RsfS is a bacterial ribosomal silencing factor, a protein that keeps the two ribosomal subunits from joining. The site considered here spans several strands, their neighbouring loops and a helical stretch near the C-terminus, and the binder is a nanobody.

The target sequence is: MNSSKLSKFIAKSMDGKKAENIIIINLKKIKNSVTDYFVLATGNSNIHIESIANGIEYDVFKKFNEKPWNKEGVNNSEWVLIDFINVVAHIFNPDTRETYNLEKLWGDGDLINNNNEKK

The starting nanobody is: EVQLVESGGGLVQPGGSLTLSCAASGSSISDYAMAWYRQAPGKKRELVAGIIDEENITYMDSVKGRFTISRDNAKNSVYLQMNSLRAEDTAVYYCAAFPRRYVVPLLDYWGQGTLVTVSS

The two are predicted to dock like this:
Amino acid sequence: MNSSKLSKFIAKSMDGKKAENIIIINLKKIKNSVTDYFVLATGNSNIHIESIANGIEYDVFKKFNEKPWNKEGVNNSEWVLIDFINVVAHIFNPDTRETYNLEKLWGDGDLINNNNEKK
Amino acid sequence: EVQLVESGGGLVQPGGSLTLSCAASGSSISDYAMAWYRQAPGKKRELVAGIIDEENITYMDSVKGRFTISRDNAKNSVYLQMNSLRAEDTAVYYCAAFPRRYVVPLLDYWGQGTLVTVSS
Repeated sequence: MNSSKLSKFIAKSMDGKKAENIIIINLKKIKNSVTDYFVLATGNSNIHIESIANGIEYDVFKKFNEKPWNKEGVNNSEWVLIDFINVVAHIFNPDTRETYNLEKLWGDGDLINNNNEKK
Repeated sequence: EVQLVESGGGLVQPGGSLTLSCAASGSSISDYAMAWYRQAPGKKRELVAGIIDEENITYMDSVKGRFTISRDNAKNSVYLQMNSLRAEDTAVYYCAAFPRRYVVPLLDYWGQGTLVTVSS
């Protein structure tokens, strides 16, 4: 399965759950990266973040018959990640996203804001 | 599992320099993306600089040109050379590791921090 297609599908799933500020970071140009894409999004509460995460798992399994390699929640779901090996989804609350700033840290990757760009 | 210990903080005058060190144990830092964060009193913790590898280094605009991040895999250490220090750089500085798989990457992978005070 194509990792670019999966990343775009995950972003669409996030949008369907009303996630905010959805971006895709293409990591293929970064030497020694062990994954191809991050897909980042913001949820406005721990319940919303969990709903987004559960939606991704359901939608990816339904469409591609794929389950995540791993899923982790951090600080009462202030940050949840879902690892599909070649794509890692990250769902943050707003404060946590600002603090860790993964889009800046991984900024040498290409930022793809194709899905739900309204800003 | 990686364990991080920061050192090198202290009191310095504006315009001065400090080198912060982050010694890692338990795992090789070559398996991680490494970063420095800082937290000033009353503010949120913020990214300062990151190093994925020798060719992928990132600085926040506020420190670009003044700070240099580097890594020494043989010593299992990461450094932050801070030059032309300003009062606004006063903060506790934290070293962080992002495992390549990004599985619960940050709660177990912070150091305890080192205080930098820039004051006349």

All structures and binding effects here are computed, and none has been checked by experiment. Residues are numbered sequentially along each chain, not by an antibody scheme. Each design is built on and compared with the template, the best design so far.

What happens when the nanobody takes G50H and R100D together? G50 in CDR2 grazes target L105, while R100 in CDR3 hydrogen-bonds to the backbone of target N32. The pair is predicted to be deleterious and is dropped. No reliable binding pose emerges, so contacts cannot explain the result, and neither replacement can be blamed alone.

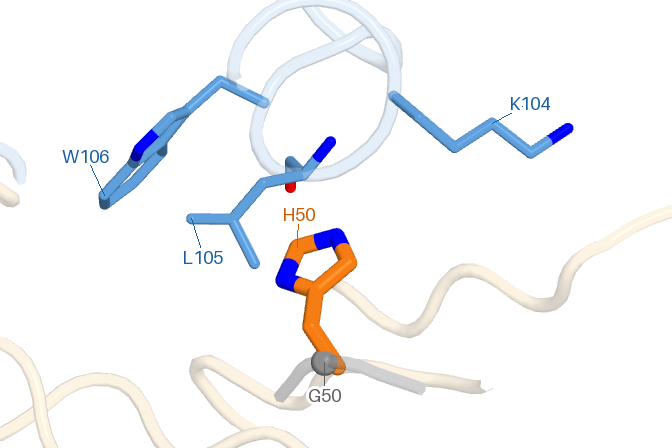
G50H near target K104, L105 and W106, with the old side chain gray, the new one orange and target residues blue. Only one of the repeated predictions is pictured each time, with dashes for its possible hydrogen bonds; the text goes by what most predictions agree on, which may be fewer bonds.

How does Y102R fare in CDR3, where the tyrosine rests against target L81? The modelled interface improves greatly, and this design becomes the template. The arginine makes only light contact with target W69, N70 and D83, and binder R101 loses its hydrogen bonds to the target backbone, although binder F98 gains contact with target Y100. A positive charge near the acidic D83 is a plausible source of the gain.

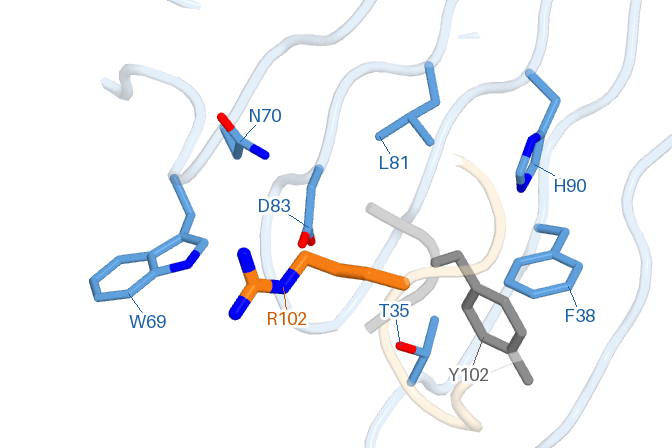
Y102R among target residues including W69, N70, L81 and D83.

What about A35F, at a CDR1 alanine that just reaches target L105? It is predicted to be severely damaging, and the alanine stays. The nanobody can no longer be placed with confidence, perhaps because there is no room for a ring here.

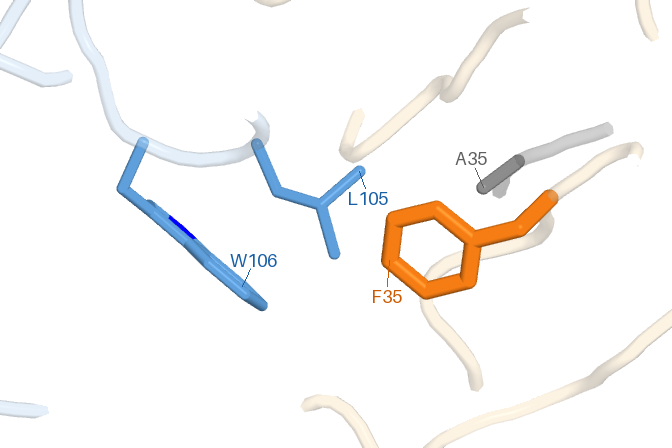
A35F beside target L105 and W106.

What does T58L do in CDR2, where the threonine lies against target K104? This design is expected to be a much weaker binder and is set aside. The leucine keeps that contact and adds target L105, so the contacts offer no clear reason for the loss.

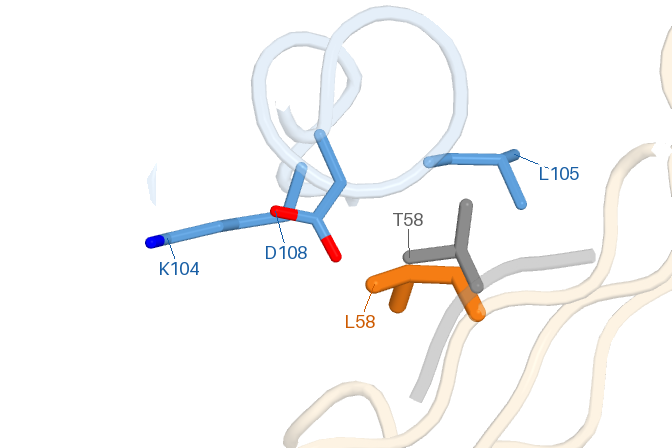
T58L with target K104, L105 and D108.

How does the interface respond to D108A, at a CDR3 aspartate with no stable partner on the target? The replacement is predicted to be beneficial and joins the template. The alanine sits at the edge of target W79 and Y100. Meanwhile, binder R102 takes over from R101 against target V34, hydrogen-bonds to its backbone and forms a salt bridge with target D83. Removing a charge beside aromatic rings may help the whole loop settle.

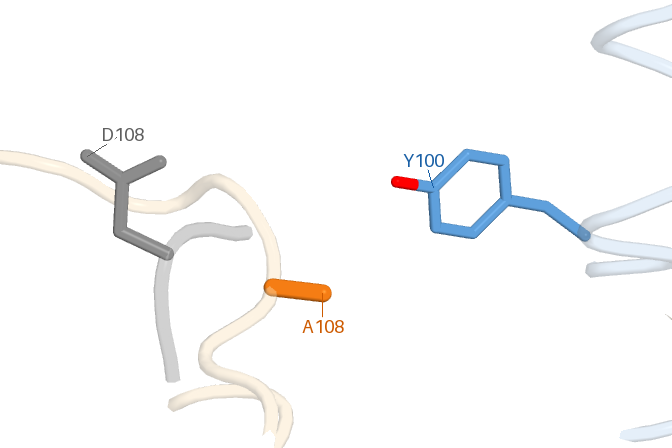
D108A near target Y100, with the old binder laid onto the new pose.

What follows from P99E, at a CDR3 proline that brushes target V34? The modelled interface deteriorates sharply, so the proline is kept. The glutamate finds no lasting partner and the pose shifts. Some new contacts form, but binder F98 leaves target Y100 and binder R102 loses its hydrogen bond to target V34. The rigid proline probably helps hold CDR3 in shape.

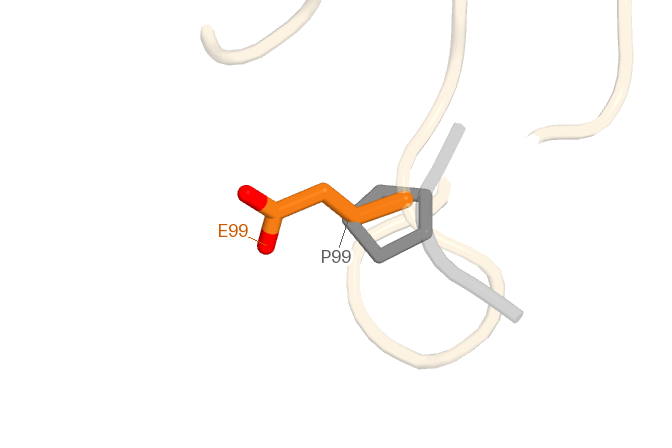
P99E, with no target residue close enough to be drawn.

What if CDR3 takes both R100A and L106G? By now R100 hydrogen-bonds to the backbone of target K31 and V34, while L106 lies against target L81 and D83 and bonds through its own backbone to target E72. The result is a better predicted binder, and both replacements are carried forward. A100 only skims target N32 and V34, and G106 keeps the bond to E72, which needs no side chain. Elsewhere, binder F98 reaches target W79, and binder D53 and T58 gain hydrogen bonds. Smaller residues may let the loop seat differently, but their separate contributions are unknown.

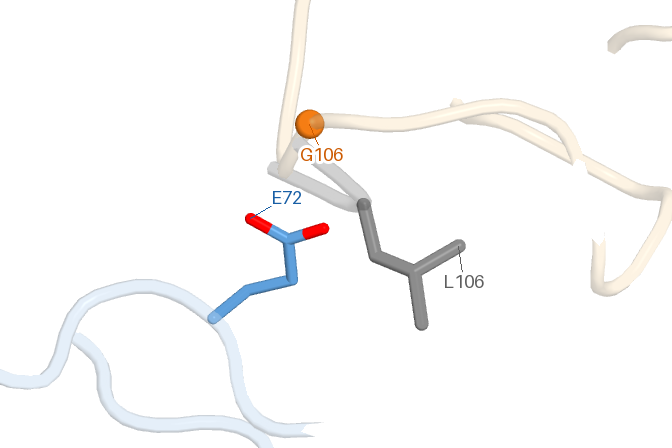
L106G beside target E72, with the old binder laid onto the new pose.

How does T58Y compare, now that the threonine both touches target K104 and hydrogen-bonds to the backbone of K104 and L105? It is predicted to be neutral, and the template is unchanged. The tyrosine leans on K104 without those bonds. Since leucine fares badly here on an earlier template, size alone is an unlikely explanation, though a flat ring along the lysine might offer some compensation.

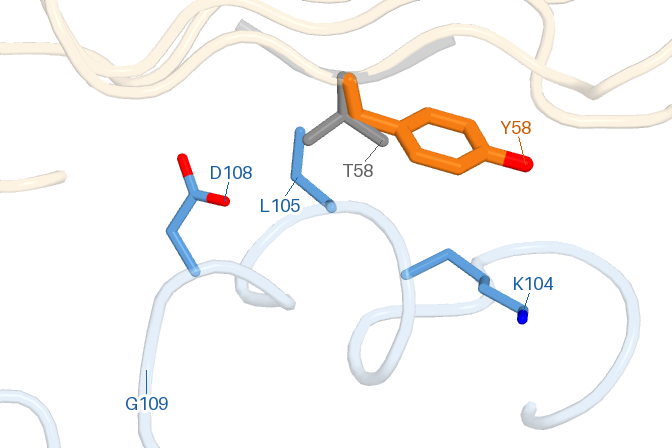
T58Y with target K104, L105, D108 and G109.

What is the effect of R102S? The arginine currently hydrogen-bonds to the backbone of target V34 and I85, presses against target W69, D83 and I85, and pairs its charge with D83. This design is a far poorer predicted binder, and the arginine stays. Serine makes hydrogen bonds to target N70 and D83, but these apparently cannot replace the reach and charge of arginine.

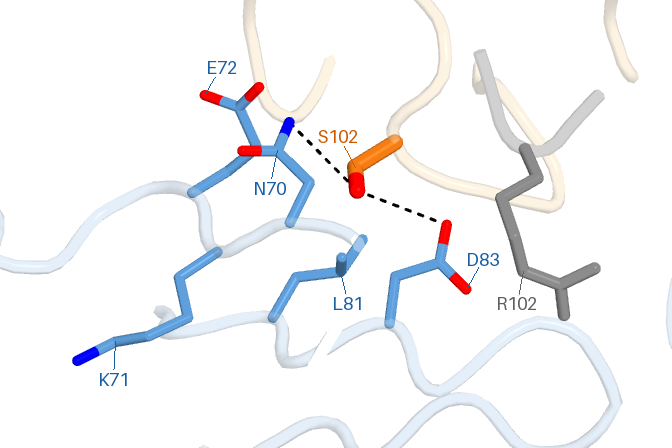
R102S near target N70, E72, L81 and D83, with the old binder laid onto the new pose.

Where does A108I lead, with the alanine now resting on target Y100? The replacement is predicted to be deleterious and is not kept. Isoleucine touches both target W79 and Y100, but binder F98 loses W79 and binder R102 loses its hydrogen bond to target V34. The larger side chain seems to gain contact at its neighbours' expense.

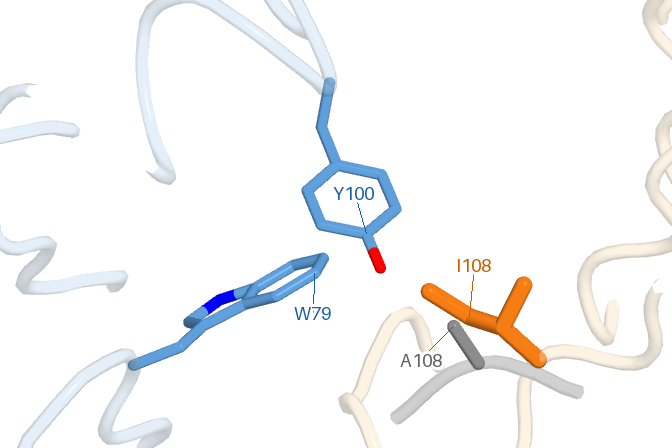
A108I beside target W79 and Y100.

What comes of P105R, at a CDR3 proline in faint contact with target E72? This design is expected to be a stronger binder and becomes the template. The arginine lies against target W69 and N70 and hydrogen-bonds to N70. A long side chain with a flat, polar tip probably suits this pairing of an aromatic ring and an amide.

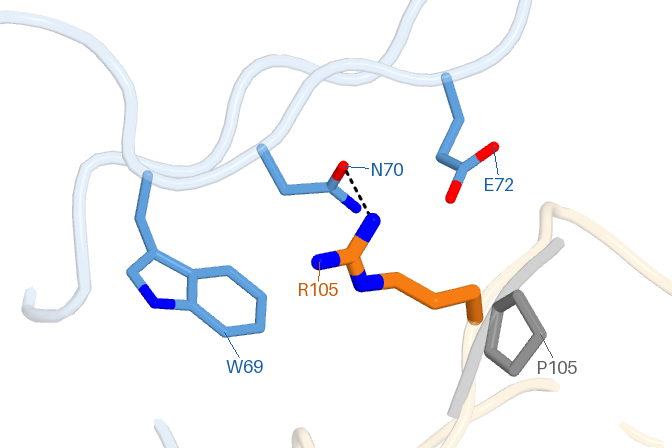
P105R with target W69, N70 and E72.

How does N56H play out in CDR2, where the asparagine touches target I30 and D108? The modelled interface deteriorates, and the asparagine remains. Histidine keeps the same partners, but binder R102 loses its salt bridge and binder R105 no longer rests against target N70. The cost may therefore be indirect, paid in CDR3.

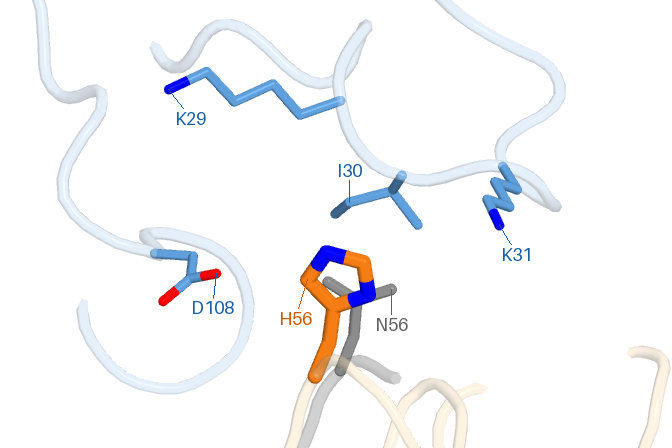
N56H near target K29, I30, K31 and D108.

What does A100K bring to an alanine that lightly touches target N32 and V34? It is predicted to be tolerated, with no real gain, so the template keeps alanine. The lysine only grazes target V34 and W106, which suggests that a long, positive side chain has little to do here.

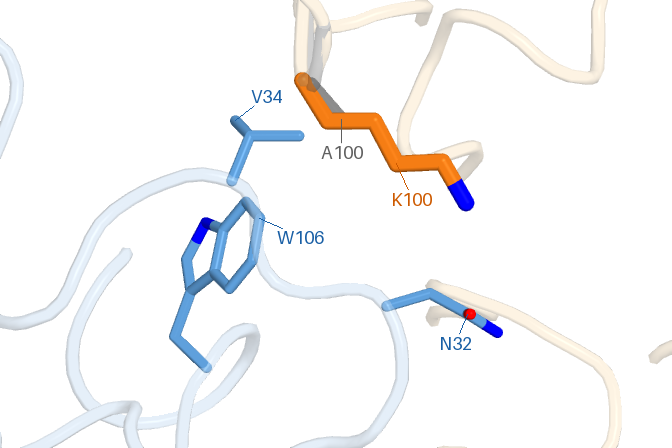
A100K with target N32, V34 and W106.

And R105L, which replaces the arginine lying on target W69 and hydrogen-bonded to N70? This is predicted to be strongly deleterious and is discarded. Leucine makes only glancing contact with target N70 and E72. A branched, nonpolar side chain appears to match this surface poorly.

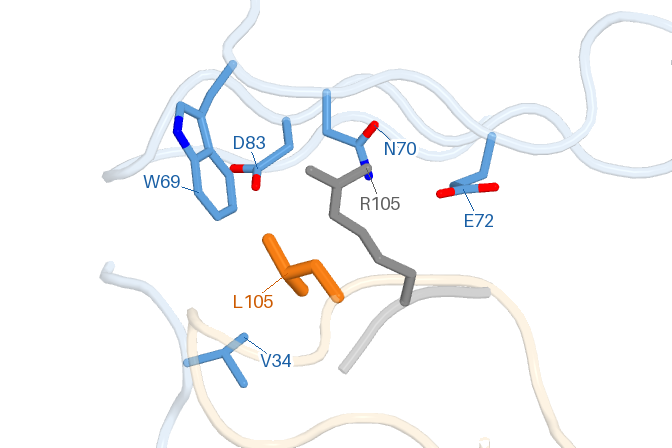
R105L among target V34, W69, N70, E72 and D83.

What changes with D53L, at a CDR2 aspartate on the fringe of target I30 and N32? Predicted binding is about the same, and the template stands. The leucine settles against N32, while binder I52 trades target I30 for L105 and binder A33 loses target W106. These gains and losses may simply cancel.

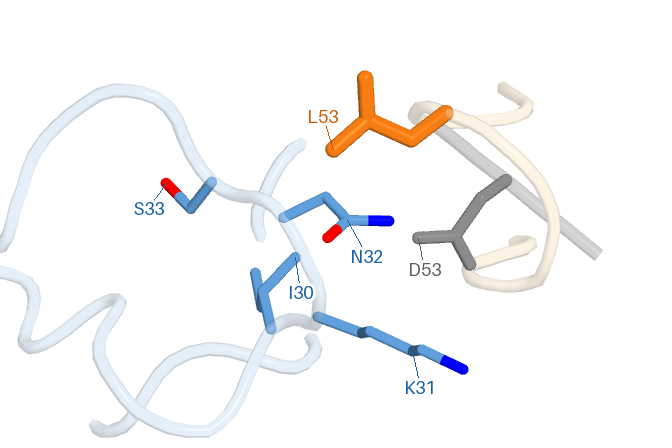
D53L beside target I30, K31, N32 and S33.

How does R105Y fare in place of the arginine that engages target W69 and N70? The replacement is predicted to be neutral, so the arginine is retained. Tyrosine rests on N70 without the hydrogen bond or the W69 contact. Taken with proline and leucine, this suggests that close contact with N70 matters more than positive charge.

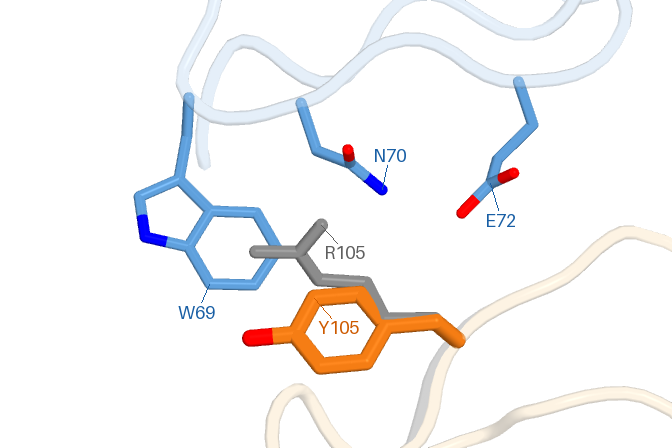
R105Y with target W69, N70 and E72.

What about S30H, at a CDR1 serine with no consistent target contact? The modelled interface neither improves nor deteriorates, and the serine stays. Histidine also finds no partner, as would be expected outside the binding surface, although binder R105 loses its contact with target W69.

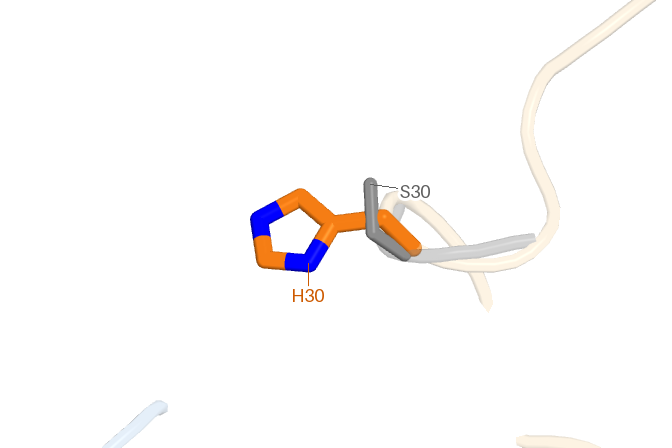
S30H, with no target residue near enough to be shown.

The best design overall carries R100A, Y102R, P105R, L106G and D108A, all in CDR3. It is expected to be a much stronger binder than the starting nanobody, and its interface is modelled with confidence.

Its sequence is: EVQLVESGGGLVQPGGSLTLSCAASGSSISDYAMAWYRQAPGKKRELVAGIIDEENITYMDSVKGRFTISRDNAKNSVYLQMNSLRAEDTAVYYCAAFPARRVVRGLAYWGQGTLVTVSS

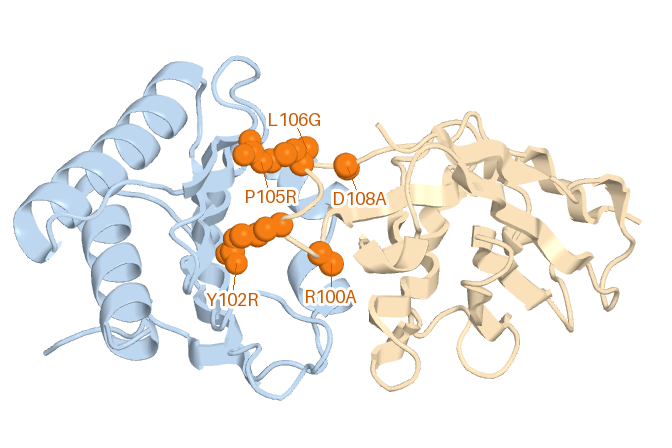
The whole final complex, with the target pale blue, the binder pale orange and the side chains that differ from the start as orange spheres.

The predictions favor a binder with arginine at position 102, able to pair with target D83 while reaching the backbone of target V34 and I85. At binder position 105 they favor a long side chain with a flat, polar end, arginine or tyrosine, against target N70. Alanine suits binder position 108 better than aspartate or isoleucine, and small residues at 100 and 106 are favored as a pair.

Around these, the modelled interface rests on aromatic and hydrophobic residues that are not varied here. Binder Y37, F98 and W110 gather around target Y100, binder L107 covers target W79 and L81, and binder L47, I52 and M60 meet the target's K104 to W106 stretch. Binder K44 adds salt bridges to target D95 and E98.

On the binder, the predictions argue for keeping A35 small, P99 rigid, asparagine at 56, and threonine or tyrosine at 58. They argue against leucine at 58 or 105, a short serine at 102, and the combination of G50H and R100D.